Engineer: The target is a putative HicB family RNase H-like nuclease from Alteromonadales, perhaps just one domain of it. The binder is a nanobody. Both are numbered sequentially along the chain shown, not by an antibody scheme.

Target sequence: MKKILFAGLFLTLFSSVSYSEESQVELKQAPKEYVLAVLKTCQEYAVEDEIEKDELAKYLLSCVNDELESEDYFPIKVLPKI

Starting nanobody: QVQLVESGGGSVQAGGSLRLSCAASGYTRSIKVMGWFRQAPGKEREGVAALNILFDRTYYADSVKGRFTVSLDNAKNTVYLQMNSLKPEDTALYYCAAAKRPGRNYLPEERYDYWGQGTQVTVSA

Predicted structure:
């Protein structure tokens, strides 16, 4: 009876709280200057990878968002203008 | 950061079929190309099939066109190689590989960033 009241079970409730990577990650809006720098790098990759004109926008968006998400930024839906 | 594990290898008689699986784990969003390679005893490793995930394009070696099909189950992060009409010359250790950057066409072996340990396929006459 005293053992139950001192909440050995309640301490196990705290220990059952998992540190989910999703629940611990807080996303931020990327600074415009950072997005533009990443876009420039992705454009260089597109030249090296010989990405064709009609595929370029999709490639660049994928490339930029890979970097943004690796740094815990929200992805973008539209490429900024240079 | 990406691990690749092949499965589904084994022994089969000529004319038979096998389906290889390659399960990807880790940061799989970065993967843009998945490829299958094979190495027969005493030979150099060669490309068999590839899937450009970003542009949904497939590539096959001439020796396997019409017999092999590469596909992706995106929900499971798993690429498959369906091998039909198998021949003794298809006997090899089959490797799954992944690349972070696509090319215009097929990617040469050195452009792949991640490799599995391989699965054996043996085709008896």
């Amino acid at each position: 009876m005293k053992k139950i009241l001192f909440a050995g079970l309640f301490l196990t409730l705290f220990s059952s709280v998992s540190y989910s990577e999703e629940s611990q990650v807080e996303l931020k809006q990327a600074p415009k200057e950072y997005v533009l720098a990443v876009l420039k790098t992705c454009q260089e990759y597109a030249v090296e990878d010989e990405i064709e004109k009609d595929e370029l926008a999709k490639y660049l968006l994928s490339c930029v968002n890979d970097e943004l998400e690796s740094e815990d930024y929200f992805p973008i839906k539209v490429l900024p203008k240079i | 950061q990406v691990q690749l594990v092949e499965s589904g290898g084994g022994s089969v008689q000529a004319g038979g079929s096998l389906r290889l699986s390659c399960a990807a784990s880790g940061y799989t969003r970065s993967i843009k190309v998945m490829g299958w390679f094979r190495q027969a005893p005493g030979k150099e490793r060669e490309g068999v099939a590839a899937l450009n995930i970003l542009f949904d394009r497939t590539y096959y070696a001439d020796s396997v066109k019409g017999r092999f099909t590469v596909s992706l189950d995106n929900a499971k992060n798993t690429v498959y190689l369906q091998m039909n009409s198998l021949k003794p010359e298809d006997t090899a250790l089959y490797y799954c590989a992944a690349a972070k950057r696509p090319g215009r066409n097929y990617l040469p072996e050195e452009r792949y960033d991640y490799w599995g340990q391989g699965t054996q396929v043996t085709v008896s006459a």

How does the starting design sit?

Analyst: First, a caution: poses and binding effects here are all computed, and nothing has been measured at the bench. In the model, the nanobody lies on an acidic, largely helical face of the target. From CDR1, Arg29 forms a salt bridge with target Glu69, and Lys32 with target Asp66. From CDR2, Leu54 makes a backbone hydrogen bond to target Lys58 and packs on Tyr59, Phe55 packs on Glu55 and Lys58, and Arg57 forms a salt bridge with Glu55. From CDR3, Arg101 pairs with target Glu48 and Asp49 and packs on Tyr45, Pro102 rests on Tyr59, Arg104 pairs backbone to backbone with Asp49, and Arg111 forms a salt bridge with Asp49.

Engineer: Take Y27I + R29K + G103P. Binder Tyr27 only grazes target Asp66, Glu69 and Ser70, Arg29 holds Glu69, and Gly103 brushes Asp49. What happens?

Analyst: This variant is expected to reduce affinity, so the starting design remains the working design. The model doesn't settle on a reliable pose, leaving no new contacts to read. Proline stiffens a loop, which may disturb the neighbouring backbone pairing at Arg104, but the three mutations can't be separated.

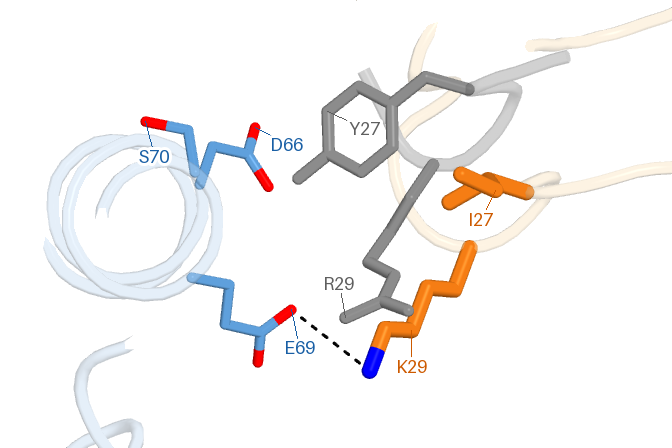
Binder mutations R29K and Y27I near target Asp66, Glu69 and Ser70, with the old side chains gray, the new ones orange and the target's residues blue. Each close-up shows one of several predicted models, with close polar atoms joined by dashes; only those that persist from model to model count as bonds in the text.

Engineer: Next is S30R + G103S + R104N. Ser30 has no steady target contact and Gly103 has only a light one with Asp49. Arg104 has its backbone pairing with Asp49 and packs on Glu50.

Analyst: Predicted affinity improves, and all three mutations carry forward. Arg30 now packs on target Asp66. The Ser103 side chain hydrogen-bonds to the backbone of Asp49. Asn104 keeps the backbone pairing, while its side chain adds hydrogen bonds to the backbone of Glu50 and to Glu55. Binder Tyr27 also gains a hydrogen bond to Glu69. The likely reason is that small polar side chains find partners here that glycine cannot reach and arginine did not use.

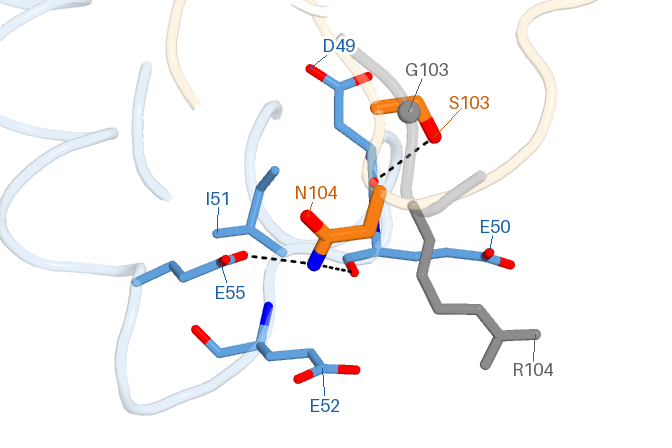
Binder mutations R104N and G103S near target Asp49, Glu50, Ile51, Glu52 and Glu55.

Engineer: Now R29E + L107F. Arg29 still has its salt bridge with target Glu69, and Leu107 touches nothing steadily.

Analyst: The variant is expected to enhance affinity, and it becomes the working design. That is surprising on contacts alone: Glu29 and Phe107 both lack steady target contacts, and Tyr27 loses its hydrogen bond to Glu69. The pose shifts, but the contacts don't explain the gain.

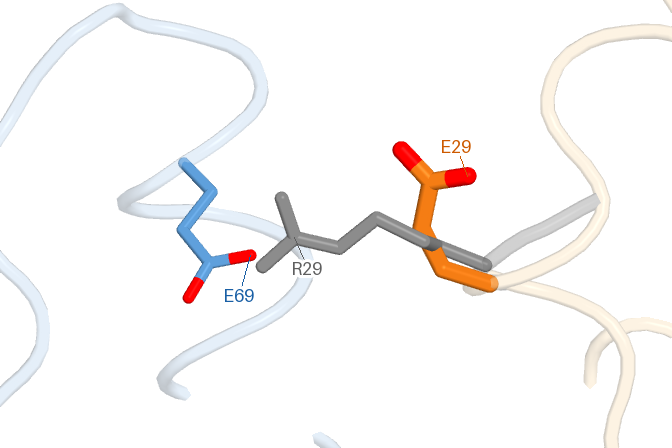
Binder mutation R29E near target Glu69.

Engineer: What about R57K + S103G? Arg57 forms a salt bridge with target Glu55, and Ser103 packs on Asp49.

Analyst: Affinity is predicted to fall sharply, so neither mutation is kept. Lys57 preserves the salt bridge, but Gly103 hardly reaches Asp49. The pose shifts: Leu54 gains packing on Tyr59, while Asn104 loses its side-chain hydrogen bonds to Glu50 and Glu55, and Arg111 loses one to the backbone of Glu48. Glycine has no side chain to hold Asp49, which probably contributes.

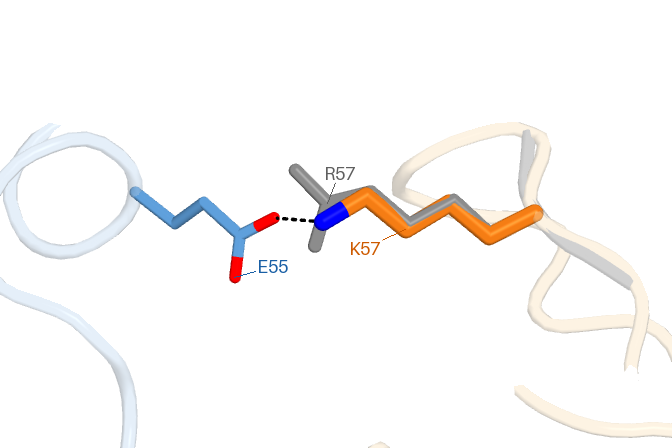
Binder mutation R57K near target Glu55, with the old binder laid onto the new pose.

Engineer: And L54I + N104S? Leu54 has its backbone hydrogen bond to target Lys58 and packs on Lys58 and Ser62. Asn104 contacts Asp49, Glu50 and Glu55.

Analyst: A large predicted loss; the working design stands. No trustworthy pose emerges. Serine is shorter than asparagine and may not span the same partners, though L54I could share the blame.

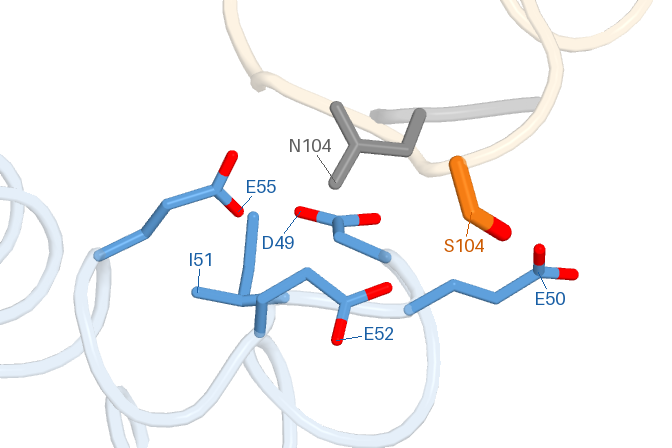
Binder mutation N104S near target Asp49, Glu50, Ile51, Glu52 and Glu55, with the variant laid onto the earlier design's pose.

Engineer: Then R30H + R101K + N104Y. Arg30 packs on and forms a salt bridge with target Asp66. Arg101 packs on Tyr45 and Asp49 and pairs with Glu48 and Asp49. Asn104 is as before.

Analyst: This is expected to reduce affinity greatly, and it is set aside. The prediction gives no dependable placement. Tyrosine is much bulkier than asparagine and lacks its amide, a plausible problem at 104, but three positions change together.

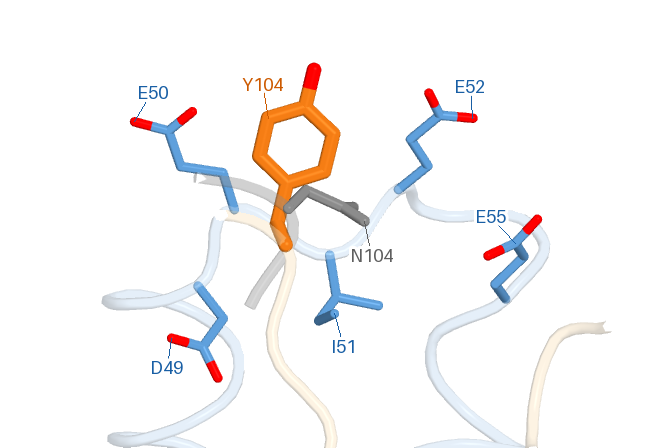
Binder mutation N104Y near target Asp49, Glu50, Ile51, Glu52 and Glu55.

Engineer: Consider R57H + S103N + N105Y. Arg57 holds target Glu55, Ser103 packs on Asp49, and Asn105 lightly touches Glu50.

Analyst: Much weaker binding is predicted, so the working design is unchanged. The pose is too uncertain to compare contacts, and nothing shows which mutation does the damage.

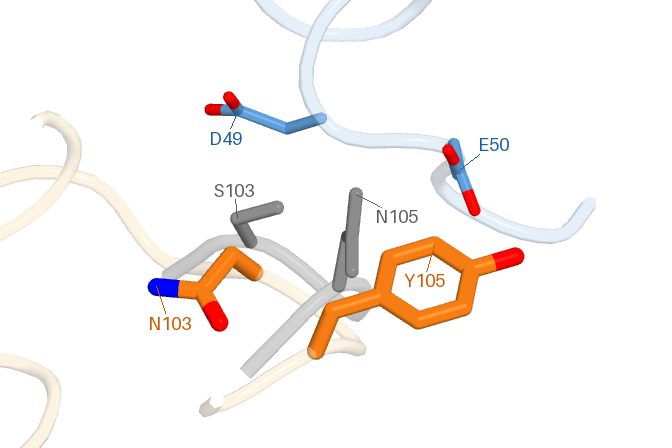
Binder mutations S103N and N105Y near target Asp49 and Glu50, with the variant laid onto the earlier design's pose.

Engineer: How about L54F + R57Y + S103V? The old residues contact target Lys58 and Ser62, Glu55, and Asp49 respectively.

Analyst: Predicted affinity drops by a wide margin, and the variant is dropped. Phe54 keeps every Leu54 contact, and Val103 still packs on Asp49. Tyr57, however, only skims Glu55, and Asn104 loses its packing on Glu50. Swapping a positive charge for a neutral ring opposite Glu55 is one likely cost.

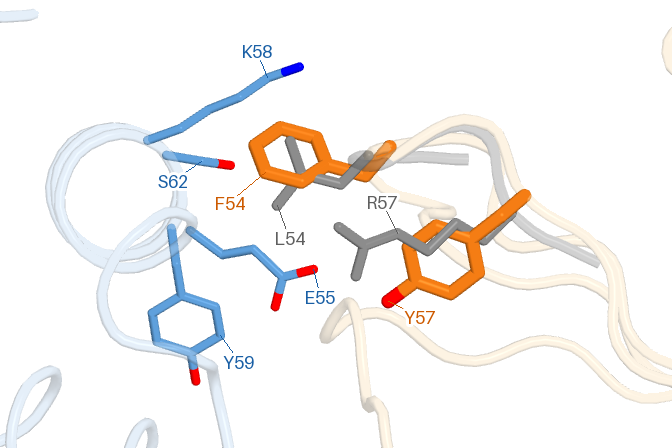
Binder mutations L54F and R57Y near target Glu55, Lys58, Tyr59 and Ser62.

Engineer: L54W + R57H + N105M changes two of those positions again. Leu54 bonds to target Lys58 through its backbone and packs on Lys58 and Ser62, Arg57 pairs with Glu55, and Asn105 grazes Glu50.

Analyst: Here the variant is expected to enhance affinity, and all three mutations join the working design. Trp54 retains the Leu54 contacts, His57 hydrogen-bonds to Glu55, and Met105 packs on Asp49 and Glu50. In the shifted pose, Ser103 gains a hydrogen bond to Asp49 while Arg30 gives up its packing on Asp66. Methionine's longer side chain probably covers more of the target than asparagine does.

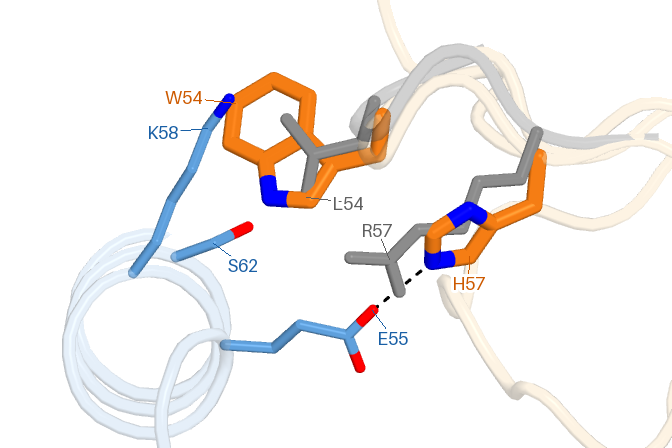
Binder mutations L54W and R57H near target Glu55, Lys58 and Ser62, with the old binder laid onto the new pose.

Engineer: Now W54L + N104R + M105Y. Trp54 contacts target Lys58 and Ser62, Asn104 bonds with Asp49, Glu50 and Glu55, and Met105 packs on Asp49 and Glu50.

Analyst: Affinity is predicted to suffer badly, and the working design holds. The pose can't be relied on. Arginine lacks the asparagine amide that serves Glu50 and Glu55, a possible reason, though not an isolated one.

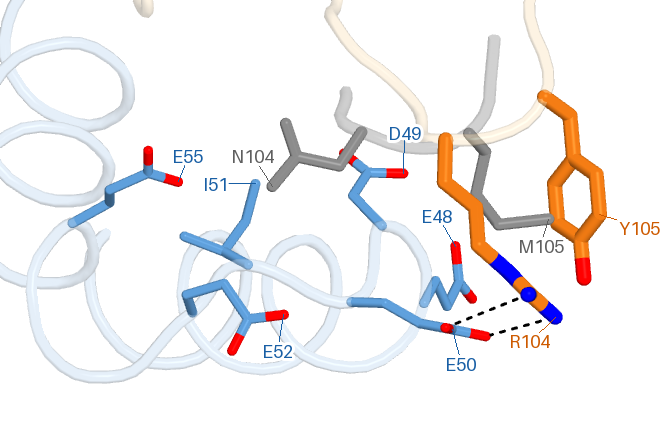
Binder mutations N104R and M105Y near target Glu48, Asp49, Glu50, Ile51, Glu52 and Glu55.

Engineer: And F55Y + P102Y + R111D? Phe55 packs on target Glu55, Lys58 and Tyr59, and Pro102 packs on Tyr59. Arg111 hydrogen-bonds to the backbone of Glu48 and forms a salt bridge with Asp49.

Analyst: Another large expected reduction in affinity, with nothing carried forward. No firm pose results. R111D is the clearest suspect, since it places a negative charge where the target is already acidic.

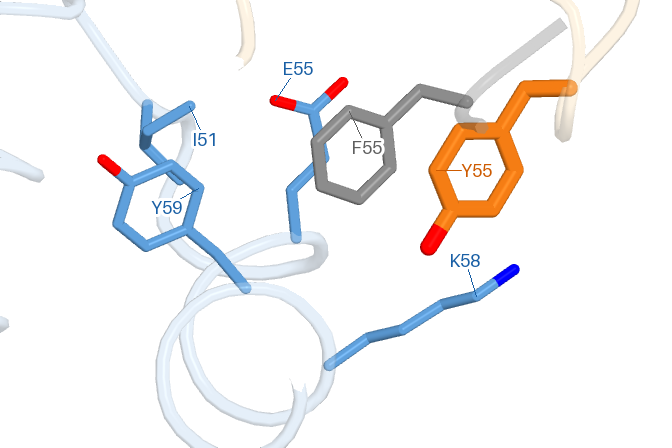
Binder mutation F55Y near target Ile51, Glu55, Lys58 and Tyr59, with the variant laid onto the earlier design's pose.

Engineer: What does K32R + V33A + M105N do? Lys32 has a salt bridge with target Asp66, Val33 makes no steady contact, and Met105 packs on Asp49 and Glu50.

Analyst: It is expected to reduce affinity severely, so it is rejected. Arg32 keeps the salt bridge, Ala33 still touches nothing steadily, and Arg30 even gains a salt bridge with Asp66. But Asn105 packs only on Glu50, Trp54 loses its backbone hydrogen bond to Lys58, and Arg101 no longer packs on Asp49. The smaller Asn105 may account for part of the loss.

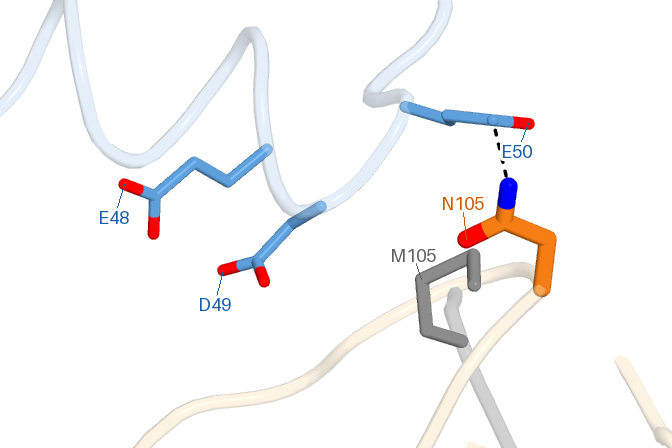
Binder mutation M105N near target Glu48, Asp49 and Glu50.

Engineer: Next, R30K + S103N. Arg30 now forms a salt bridge with target Glu69, and Ser103 hydrogen-bonds to and packs on Asp49.

Analyst: The prediction is far weaker binding, and the working design stays put. There is no reliable pose. Lysine keeps the positive charge and asparagine stays polar, so simple chemistry doesn't explain the size of the drop.

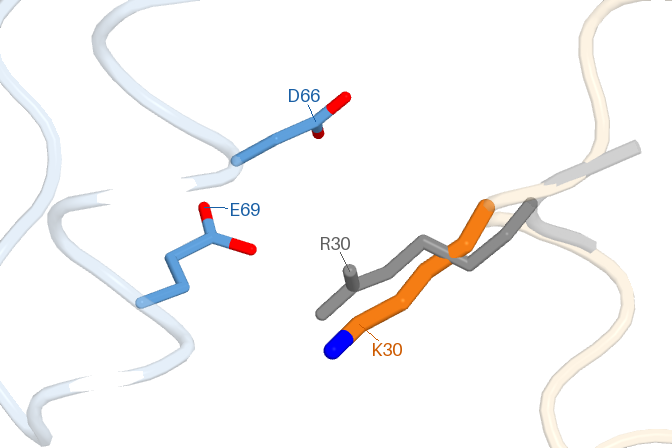
Binder mutation R30K near target Asp66 and Glu69.

Engineer: P102A + S103G + N104R alters three neighbours. Pro102 packs on target Tyr59, Ser103 holds Asp49, and Asn104 bonds with Asp49, Glu50 and Glu55.

Analyst: Predicted affinity falls heavily, and none of the three is retained. The placement is unreliable. Ala102 and Gly103 both offer less side chain to the target, which probably hurts, but the shares can't be divided.

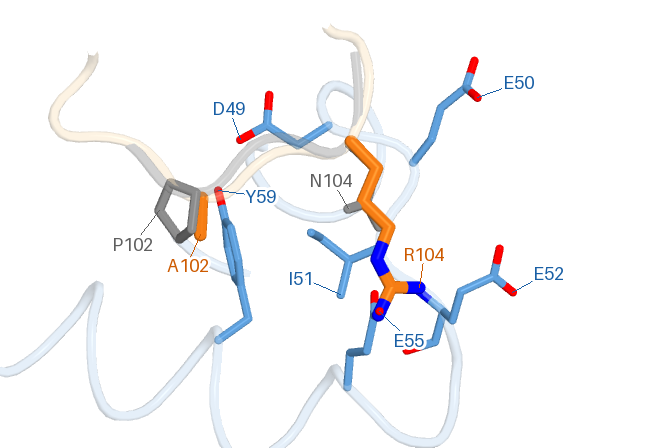
Binder mutations N104R and P102A near target Asp49, Glu50, Ile51, Glu52, Glu55 and Tyr59, with the variant laid onto the earlier design's pose.

Engineer: Try Y27I + W54F + H57R. Tyr27 barely meets target Glu69, Trp54 contacts Lys58 and Ser62, and His57 hydrogen-bonds to Glu55.

Analyst: This one is expected to enhance affinity and becomes the working design. Ile27 has no steady contact, Phe54 keeps all the Trp54 contacts, and Arg57 restores the salt bridge with Glu55. Some packing disappears: Phe55 from Lys58 and Tyr59, and Arg101 from Asp49. A full positive charge opposite Glu55 may outweigh that, although the mutations arrive together.

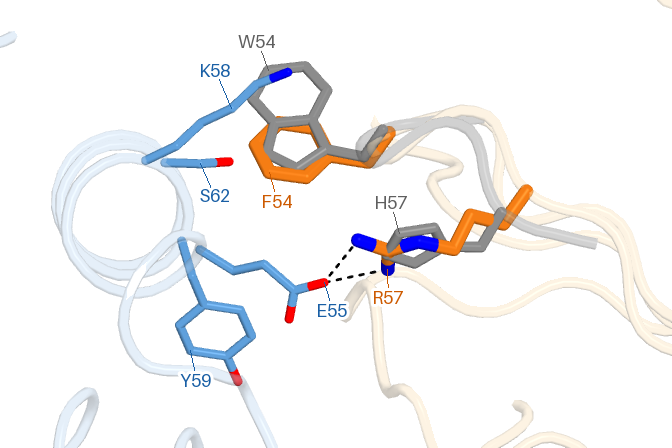
Binder mutations W54F and H57R near target Glu55, Lys58, Tyr59 and Ser62.

Engineer: R57N + S103G, then. Arg57 pairs with target Glu55, and Ser103 hydrogen-bonds to and packs on Asp49.

Analyst: A steep loss of affinity is predicted, so both mutations are discarded. Asn57 just brushes Glu55, and Gly103 has only faint contact with Asp49 and Ile51. Asn104 loses its packing on Glu50, and Arg111 loses its contacts with Glu48 and Asp49. The missing charge at 57 and missing side chain at 103 are both likely contributors.

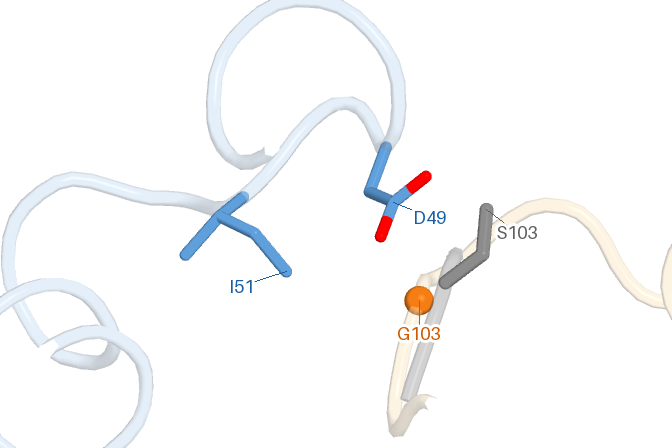
Binder mutation S103G near target Asp49 and Ile51.

Engineer: And R57K + K100L + P102F? Arg57 pairs with target Glu55, Lys100 lightly touches Asp66, and Pro102 packs on Tyr59.

Analyst: The variant is expected to reduce affinity strongly, and the working design survives. Without a credible pose, the contacts can't say which mutation matters most.

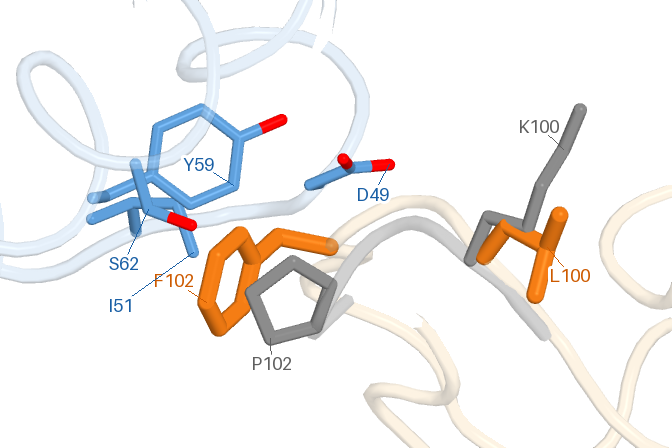
Binder mutations P102F and K100L near target Asp49, Ile51, Tyr59 and Ser62, with the variant laid onto the earlier design's pose.

Engineer: What of R30Q + N104T + R111S? Arg30 grazes target Asp66 and Ser70, Asn104 keeps its bonds with Asp49, Glu50 and Glu55, and Arg111 contacts Glu48 and Asp49.

Analyst: Again, much lower affinity is predicted, and nothing is adopted. No pose can be trusted. The variant removes two positive charges facing an acidic surface, a probable cost, alongside the change at Asn104.

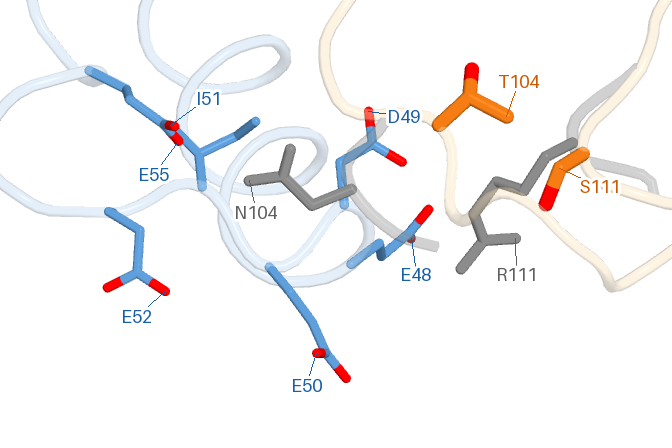
Binder mutations N104T and R111S near target Glu48, Asp49, Glu50, Ile51, Glu52 and Glu55, with the variant laid onto the earlier design's pose.

Engineer: Which design finishes best?

Analyst: The one made by Y27I + W54F + H57R. Relative to the start it carries Y27I, R29E, S30R, L54F, G103S, R104N, N105M and L107F, and its predicted affinity is far better.

Final nanobody: QVQLVESGGGSVQAGGSLRLSCAASGITERIKVMGWFRQAPGKEREGVAALNIFFDRTYYADSVKGRFTVSLDNAKNTVYLQMNSLKPEDTALYYCAAAKRPSNMYFPEERYDYWGQGTQVTVSA

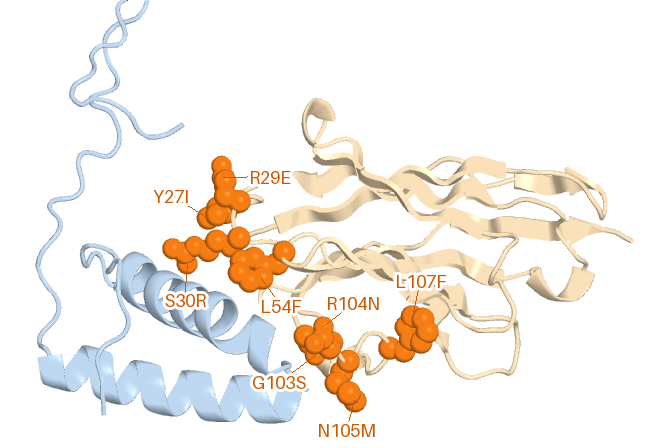
The whole final complex, with the target pale blue, the binder pale orange and the side chains that differ from the start shown as orange spheres.

Engineer: So what does this target want from a binder?

Analyst: The predictions favor positive charge against its acidic face: Lys32 toward Asp66, Arg57 toward Glu55, Arg101 toward Glu48 and Asp49, and Arg111 toward Asp49. At 57, histidine also appears in an improved variant, whereas tyrosine and asparagine nearly lose Glu55. Lysine keeps that salt bridge in one model, yet both variants carrying it do poorly.

In CDR3, the predictions favor Ser103 and Asn104, small polar residues that bond with Asp49, Glu50 and Glu55. Every variant replacing either of them after they are adopted is predicted to be far worse, though always with other mutations present. Met105 adds packing, and Pro102 covers Tyr59. In CDR2, position 54 accepts leucine, tryptophan or phenylalanine, all able to pack on Lys58 and Ser62, and Phe55 packs beside it.

The things to avoid are an acidic residue at 111, glycine at 103, and loss of charge at 57, with the caveat that no mutation is tested alone. Charge isn't the whole story either: R29E sits in an improved variant without a contact to explain it, so its benefit, like those of Y27I and L107F, remains uncertain.